User: A tryptophan on a strand, near a glycine- and proline-rich loop, marks this site on a PadR family transcriptional regulator from Knoellia sinensis. The binder is a nanobody, and both chains are numbered sequentially.

The target, possibly one domain of the protein: MREDRQSQWLKGVLDLAVLAALSREESAYGYTLMASLGEFGFEGIKGGTIYPLLGRLEDEGLVKSEWVTGDAGPPRKYFWLTAAGRAELDAGRDGWRTFSQSMTTALEG

The starting nanobody: EVQLVESGGGLVQAGGSLRLSCVASGITISKSELAWYRQPPGNERDWVATIYGEKLWYADSVKGRFTVSRDNAKNTLYLQMNSLEPEDTATYYCWDVYNEIWGQGTLVTVSS

Folding the sequences together gives this model.
């Protein structure tokens, strides 16, 4: 199925998509981040996928987080890019440009 | 499939105690952000408490009276409610923050 194919493709680049979404805002929490991914055309990505990925990116030093409490509501975890995260995004953007050109050439043959 | 099933609700006298359980499947609760909410009759759901890892957060209205804990072997989240007041009467729900899944709820009625 084309839907299954797109899901498999996304798994390979989701970390880059998340870095890109975070680069567009000073900071983000889960709902905001998933909305940004939806604006890219990546619908239906669940929190059960996104939050573990963010944790791995933080472990790698590409992202930082902070718990913030509102007046009377539940805590929210906000995320933002580090300098290393920005550098990884830049490198990934260049790599994707090359990869996507190769794939397009192959498909247009 | 993620499922959350609450139990342990019932009728209790003011000043009494109850322990609610939330049994999870499809997730590992020790690695999840989970919360308790409650919905008083005729009202919206109110946040009660959140647990993530070793971090715990409580609404001011329940601090010192309610305690969240978990049993990883049983994949079960608990809400220990002490010094109950009639204002604690509500349907209590377990909430999986990451997957945005509610349990079915368990009714707690505190009589004066």
């Amino acid at each position: 199925m084309r839907e299954d194919r797109q899901s498999q493709w996304l798994k390979g680049v989701l970390d880059l998509a998340v870095l890109a979404a975070l680069s567009r805002e000073e900071s983000a929490y889960g709902y905001t981040l998933m909305a940004s991914l939806g604006e890219f055309g990546f619908e239906g990505i669940k929190g059960g996928t996104i939050y573990p990925l963010l944790g791995r990116l933080e472990d790698e030093g590409l992202v930082k987080s902070e718990w913030v409490t509102g007046d009377a509501g539940p805590p929210r975890k906000y995320f933002w890019l580090t300098a290393a995260g920005r550098a990884e995004l830049d490198a990934g953007r260049d790599g994707w440009r090359t990869f996507s050109q190769s794939m397009t050439t192959a498909l247009e043959g | 499939e993620v499922q959350l099933v609450e139990s342990g609700g019932g009728l209790v006298q003011a000043g009494g105690s109850l322990r609610l359980s939330c049994v999870a499947s499809g997730i590992t609760i020790s690695k999840s952000e989970l919360a308790w909410y409650r919905q008083p009759p005729g009202n919206e759901r109110d946040w009660v408490a959140t647990i993530y890892g070793e971090k715990l957060w409580y609404a001011d209205s329940v601090k010192g009276r309610f305690t969240v804990s978990r049993d990883n072997a049983k994949n079960t989240l608990y809400l220990q409610m002490n010094s109950l007041e009639p204002e604690d009467t509500a349907t209590y729900y377990c909430w999986d923050v990451y997957n945005e899944i509610w349990g079915q709820g368990t009714l707690v009625t505190v009589s004066s």

How do they meet?

Model: The structures and binding effects here are all model predictions, and experiments could differ. The nanobody's Glu33, Tyr52, Lys55 and Trp57 gather around that tryptophan, target Trp67. Its framework Trp47 lies along target Gly73, Pro74 and Pro75, while CDR3 reaches the helix bearing target Gly48 and Tyr51.

User: Binder Tyr52 rests on target Trp67. Binder Tyr98 meets target Tyr51 and makes a backbone hydrogen bond with Gly48. What is your verdict on p.Tyr52Asp + p.Tyr98Trp?

Model: Favourable: predicted binding goes up, making this the running best. Asp52 hydrogen-bonds to target Tyr51 and still touches Trp67. Trp98 spreads over target Gly30, Gly47, Tyr51, Leu54 and Phe79, and binder Asn99 now bonds to the Gly48 backbone. The larger ring probably fills this greasy patch better, though either change could contribute.

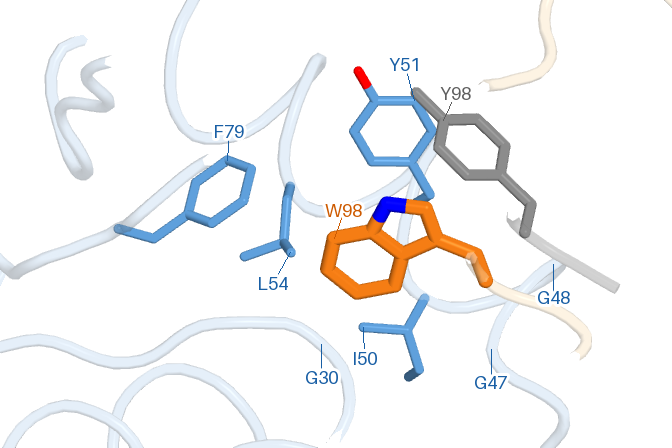
The p.Tyr98Trp change, old side chain gray and new orange, with target residues including Gly47, Tyr51, Leu54 and Phe79 in blue. Only one of the repeated predictions is pictured each time, with dashes for its possible hydrogen bonds; the description keeps to bonds found in a majority of the models.

User: Binder Asp52 now bonds to target Tyr51, and Trp98 covers that patch. Does p.Asp52His + p.Trp98Glu raise, lower or preserve binding?

Model: It lowers predicted binding sharply, and no reliable placement emerges. A carboxylate would plausibly be costly to bury against target Leu54 and Phe79, but the histidine may matter too.

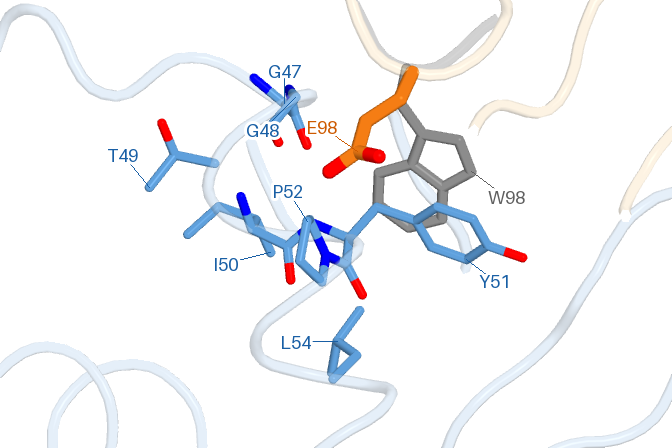
The p.Trp98Glu change laid onto the earlier design's pose, near target Gly47, Tyr51 and Leu54.

User: Binder Glu54 has no consistent contact, while Trp98 occupies the patch. What happens with p.Glu54Asp + p.Trp98Glu?

Model: Predicted binding gets much weaker, with the pose uncertain. Since the change at 54 is conservative and away from the contacts, suspicion falls on losing the tryptophan.

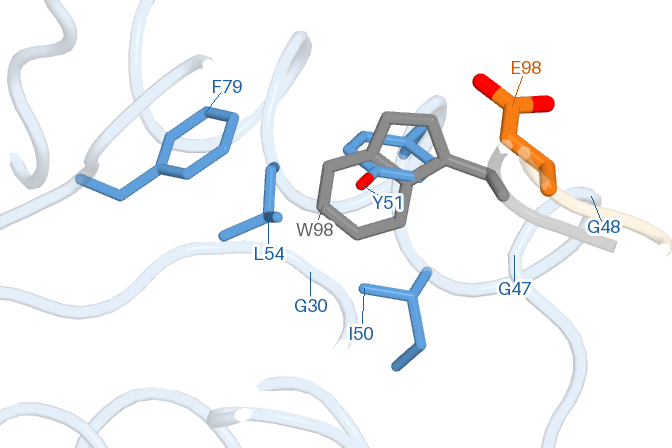
The p.Trp98Glu change beside target Gly30, Tyr51, Leu54 and Phe79.

User: Binder Lys55 lies against target Trp67, and Asn99 bonds to the target's Gly48 backbone. Is p.Lys55Tyr + p.Asn99His better, worse or the same as the running best?

Model: Far worse in the prediction, with no trustworthy pose. Histidine may not reproduce the amide's hydrogen bond, or tyrosine may fit poorly where flexible lysine sits.

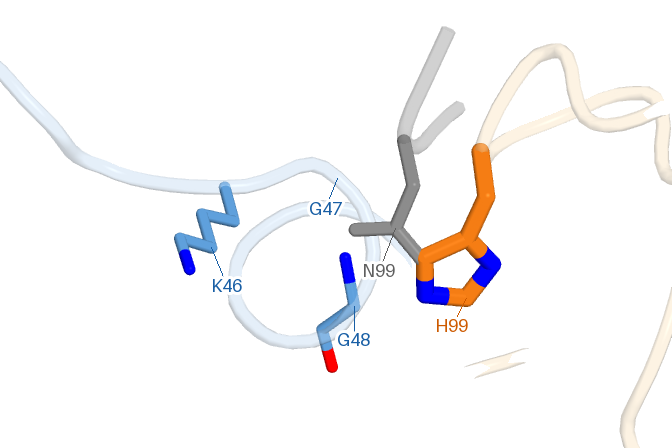
The p.Asn99His change near target Lys46, Gly47 and Gly48.

User: Binder Asp52 and Asn99 bond to target Tyr51 and Gly48, respectively. Claim: p.Asp52Tyr + p.Asn99Asp beats the running best. Agree or disagree?

Model: Disagree; it is predicted to bind worse. Tyr52 keeps the bond to target Tyr51 and the contact with Trp67, but Asp99 only grazes target Lys46, Gly47 and Gly48. Aspartate lacks asparagine's side-chain donor, a plausible cause, although it is not tested alone.

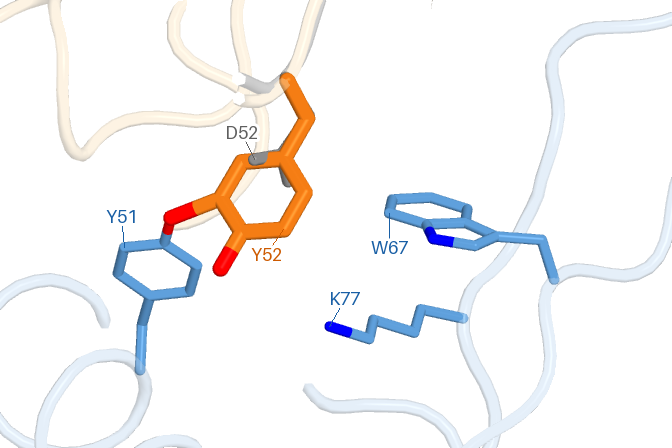
The p.Asp52Tyr change with target Tyr51, Trp67 and Lys77.

User: Binder Glu33 touches target Trp67, and Trp98 sits by target Leu54 and Phe79. Is p.Glu33Leu + p.Trp98Glu a gain or a loss?

Model: Seemingly a large loss in predicted binding, and the nanobody cannot be placed with confidence. Glu98 has now fared badly with three different partners, suggesting that the patch disfavours an acid.

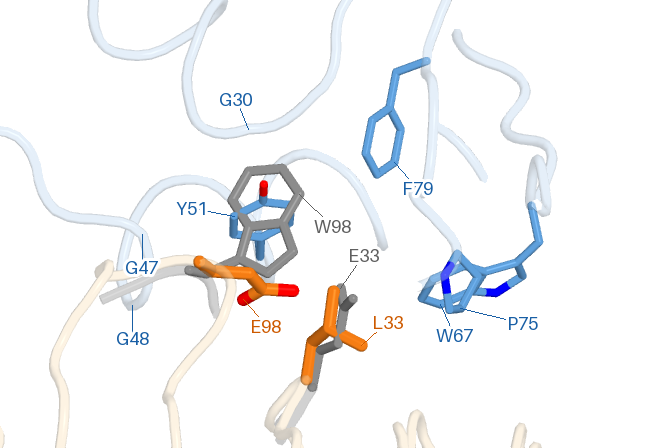
The p.Trp98Glu and p.Glu33Leu changes, with target Tyr51, Trp67 and Phe79.

User: Binder Glu33 and Asp52 both touch target Trp67, and Asp52 bonds to Tyr51. Your verdict on p.Glu33Leu + p.Asp52Thr?

Model: Unfavourable; computed binding goes down. Both new residues reach target Trp67, but Thr52 loses Tyr51. Binder Trp98 also leaves target Leu54, and Asn99 loses its bond to Gly48. The link to Tyr51 may help seat CDR3 too.

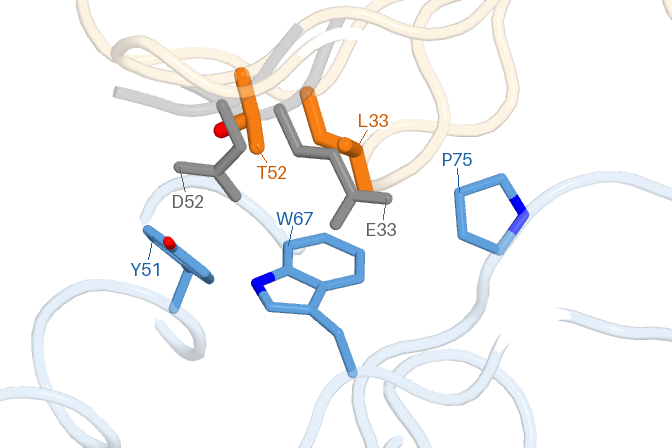
The p.Asp52Thr and p.Glu33Leu changes near target Tyr51, Trp67 and Pro75.

User: Binder Lys31 brushes target Tyr51, Glu33 meets Trp67, and Asp52 contacts both. Does p.Lys31Asn + p.Glu33Asp + p.Asp52Asn raise, lower or preserve binding?

Model: It greatly lowers modelled binding, leaving no dependable pose. Shortening residue 33 and neutralising residue 52 could each loosen the hold on those target rings, but the three changes cannot be separated.

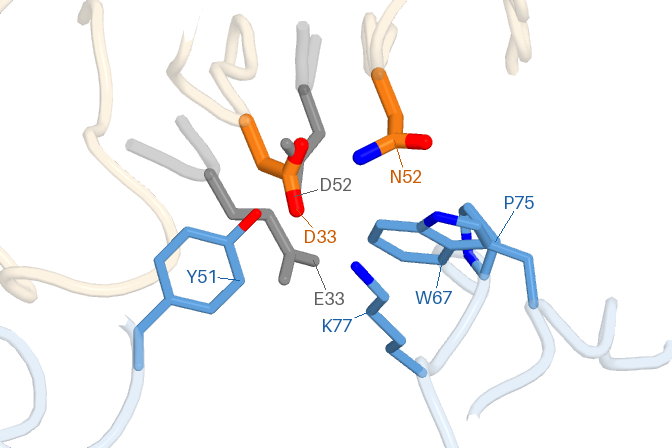
The p.Asp52Asn and p.Glu33Asp changes with target Tyr51, Trp67 and Lys77.

User: Binder Asp52 bonds to target Tyr51, whereas Glu100 has no lasting contact. What if we go with p.Asp52Ile + p.Glu100Asp?

Model: Predicted binding weakens greatly, and the placement is unresolved. Isoleucine's side chain cannot hydrogen-bond to target Tyr51, which seems a likelier cause than shortening an unengaged acid.

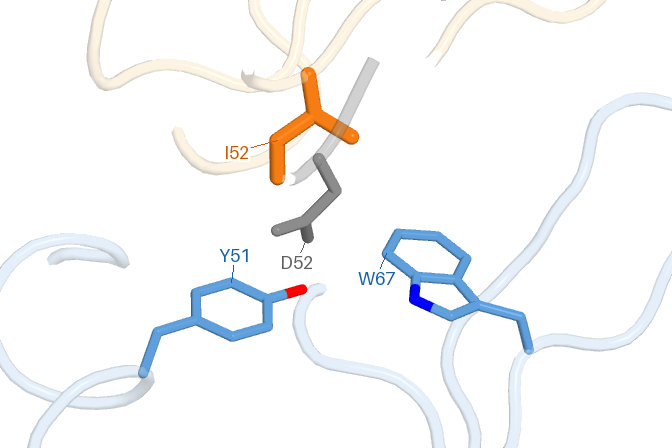
The p.Asp52Ile change beside target Tyr51 and Trp67.

User: Binder Lys31 only skims target Tyr51, and Glu100 holds nothing steadily. Is p.Lys31Tyr + p.Glu100Lys better, worse or the same?

Model: Better, by prediction, and it becomes the running best. The binder's new Tyr31 still only skims target Tyr51, while Lys100 lightly touches the target's own Tyr31. Such faint contacts do not explain the gain.

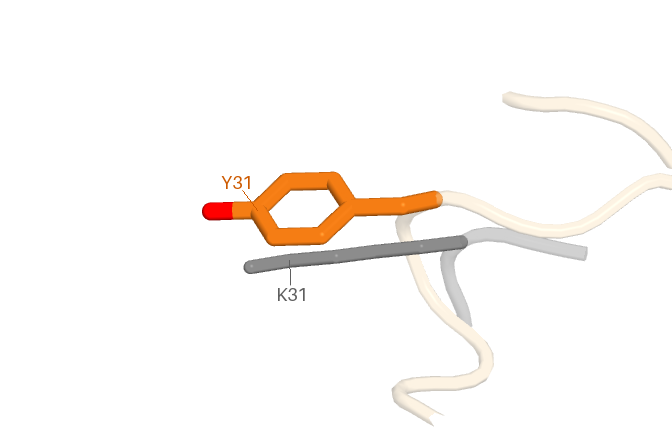
The p.Lys31Tyr change, with no target residue close enough to be drawn.

User: Binder Glu33 touches target Trp67, Gly53 has no stable contact, and Trp57 covers target Trp67 and Pro75. Claim: p.Glu33Met + p.Gly53Lys + p.Trp57Phe beats the running best. Agree?

Model: Agree, it is predicted to bind better, and all three changes carry forward. Met33 reaches target Tyr51, Trp67 and Lys77, Phe57 adds target Thr69, and Lys53 stays unengaged. Binder Asp52 gains a salt bridge with target Lys77. Flexible, nonpolar methionine may suit the rings, and removing a neighbouring acid may favour that bridge, but no change is isolated.

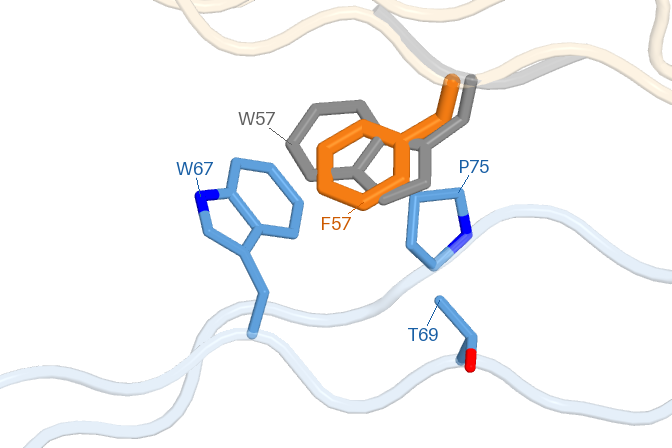
The p.Trp57Phe change against target Trp67, Thr69 and Pro75.

User: Binder Thr50 rests on target Pro75, and Asp52 engages target Tyr51, Trp67 and Lys77. Is p.Thr50Ser + p.Asp52Asn a gain or a loss?

Model: Apparently a heavy loss in predicted binding, with no convincing pose. Neutral asparagine cannot keep the salt bridge, and serine gives up a methyl group near the proline. Either could matter.

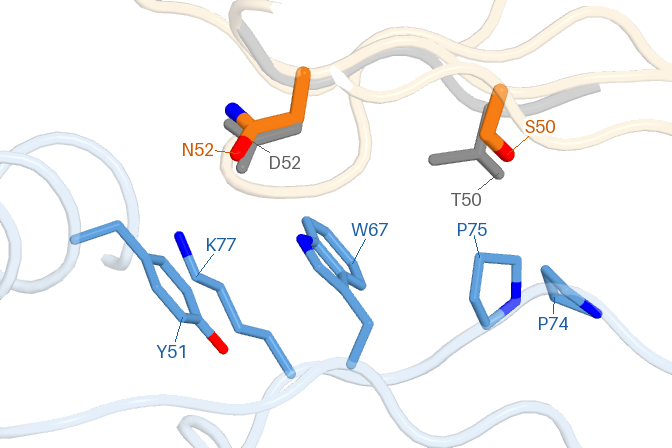
The p.Asp52Asn and p.Thr50Ser changes near target Tyr51, Pro75 and Lys77.

User: Binder Trp98's patch now includes target Met34 and Ile50, and Lys100 grazes target Tyr31. Your verdict on p.Trp98Ser + p.Lys100Thr?

Model: Strongly unfavourable; predicted binding drops. Ser98 makes a backbone bond with target Gly48 and, of the patch, keeps only Tyr51. Thr100 has no steady partner. Binder Asp52 shifts its hydrogen bond from target Tyr51 to Trp67, which binder Thr50 now also touches. Serine is probably too small for the patch.

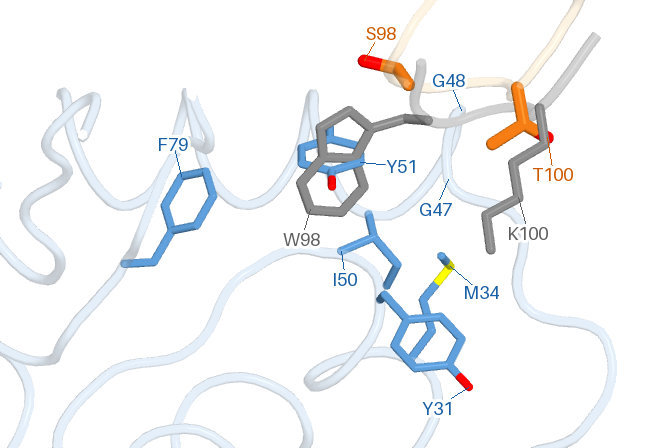
The p.Trp98Ser and p.Lys100Thr changes with target Tyr31, Met34, Tyr51 and Phe79.

User: Binder Thr50 meets target Pro75, and Phe57 spans target Trp67, Thr69 and Pro75. Does p.Thr50Leu + p.Phe57Thr raise, lower or preserve binding?

Model: It roughly preserves predicted binding, so the running best stays. Leu50 now touches target Trp67, while Thr57 keeps only Pro75. Leucine may supply the cover that the lost ring provided.

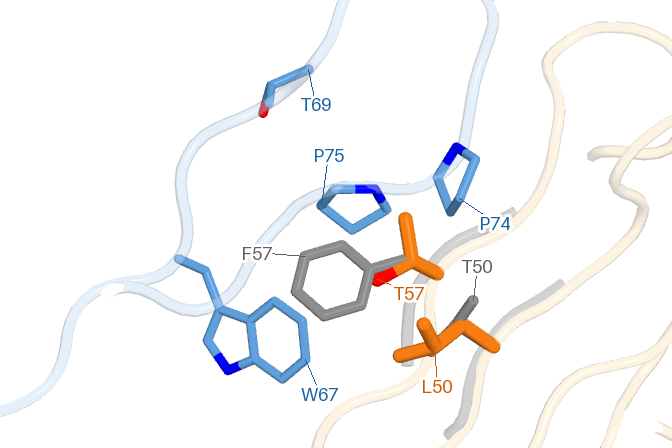
The p.Phe57Thr and p.Thr50Leu changes near target Trp67, Thr69 and Pro75.

User: Binder Asp52 links target Tyr51 and Lys77, Phe57 lies over Trp67 and the loop, and Trp98 fills the patch. What happens with p.Asp52Tyr + p.Phe57Trp + p.Trp98Tyr?

Model: Computed binding gets far weaker, and the pose is unreliable. All three positions return to their starting residues, which presumably forfeits both the salt bridge and tryptophan's broad reach at 98.

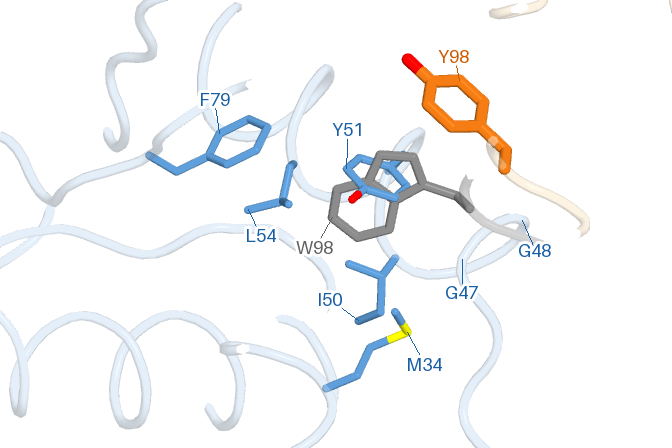
The p.Trp98Tyr change beside target Met34, Tyr51, Leu54 and Phe79.

User: Binder Tyr31 brushes target Tyr51 and Pro52, Thr50 touches Pro75, and Phe57 meets Trp67, Thr69 and Pro75. Is p.Tyr31His + p.Thr50Lys + p.Phe57Leu better, worse or the same?

Model: Much worse, as predicted, without a credible placement. Position 50 accepts leucine alongside Thr57, so lysine's charge near the target's proline is a reasonable suspect, though the other changes may contribute.

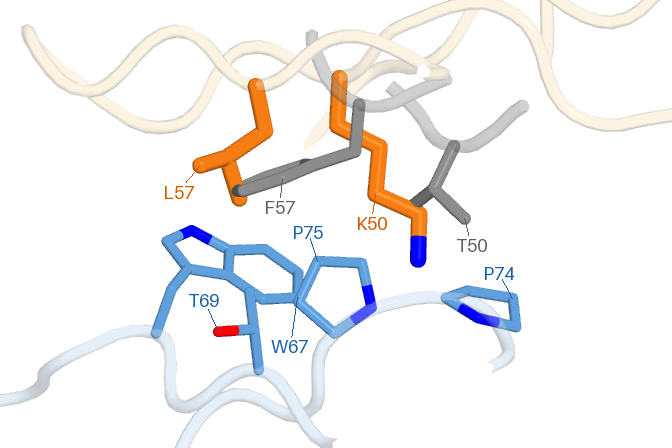
The p.Phe57Leu and p.Thr50Lys changes with target Trp67, Pro74 and Pro75.

User: Binder Asp52, Lys55 and Phe57 all touch target Trp67, with Asp52 also holding Tyr51 and Lys77. Claim: p.Asp52Ser + p.Lys55Phe + p.Phe57Leu beats the running best. Agree?

Model: Disagree; it is expected to bind far worse, and no firm pose appears. Serine cannot form the salt bridge, and altering three neighbours of target Trp67 together may spoil the fit.

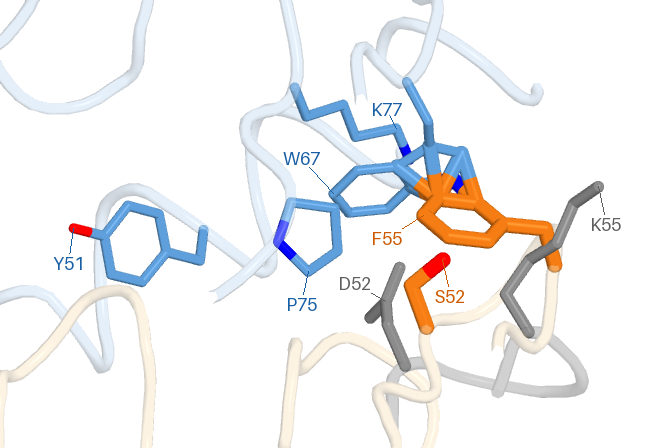
The p.Asp52Ser and p.Lys55Phe changes near target Tyr51, Trp67 and Lys77.

User: Binder Tyr31 skims target Tyr51 and Pro52, Trp98 covers the patch, and Lys100 brushes target Tyr31. Is p.Tyr31Lys + p.Trp98Tyr + p.Lys100Glu a gain or a loss?

Model: Seemingly a large loss in modelled binding. Tyr98 bonds through its backbone to target Gly48 and touches only Tyr51 within the patch. Lys31 has no regular contact, and Glu100 grazes target Met34. Binder Met33 and Asp52 both lose target Tyr51. This suggests that tyrosine cannot stand in for Trp98, although an earlier favourable pair is undone too.

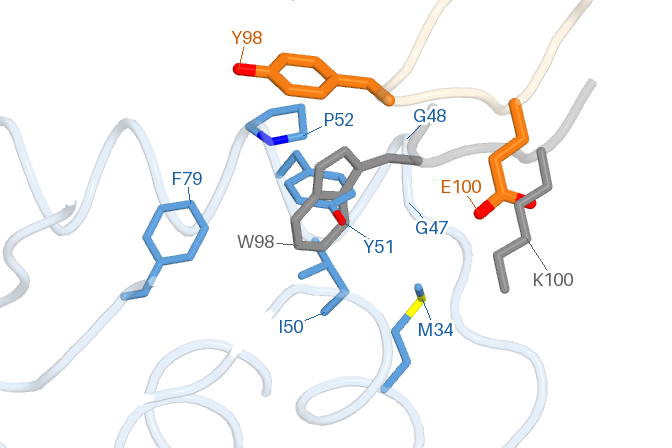
The p.Trp98Tyr and p.Lys100Glu changes with target Met34, Gly48, Tyr51 and Phe79.

User: Which design is best overall?

Model: The one carrying p.Lys31Tyr + p.Glu33Met + p.Tyr52Asp + p.Gly53Lys + p.Trp57Phe + p.Tyr98Trp + p.Glu100Lys. It is predicted to bind far better than the start, with moderate confidence in the interface.

Its sequence: EVQLVESGGGLVQAGGSLRLSCVASGITISYSMLAWYRQPPGNERDWVATIDKEKLFYADSVKGRFTVSRDNAKNTLYLQMNSLEPEDTATYYCWDVWNKIWGQGTLVTVSS

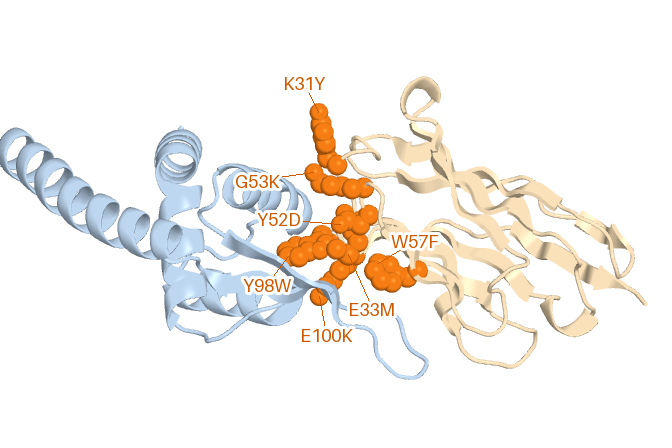
The whole final complex, target pale blue and binder pale orange, with side chains that differ from the start as orange spheres.

User: What does this target want from a binder?

Model: The predictions favour a large aromatic at binder position 98, where tryptophan covers target Gly30, Met34, Gly47, Ile50, Tyr51, Leu54 and Phe79. They favour aspartate at 52, linking target Tyr51 and Lys77, and asparagine at 99 for the target's Gly48 backbone.

Around target Trp67 and the Pro75 loop, they favour mostly nonpolar cover from binder Met33, Trp47, Thr50 and Phe57, with flexible Lys55 alongside. Leucine at 50 paired with threonine at 57 does about as well. Binder Tyr31, Lys53 and Lys100 come with predicted gains but have no clear role in the contacts.

The predictions argue against glutamate, serine or tyrosine at 98, and against replacing Asp52 or Asn99. They also caution against aromatics at 55 and lysine at 50. Every variant combines changes, so these preferences remain inferences.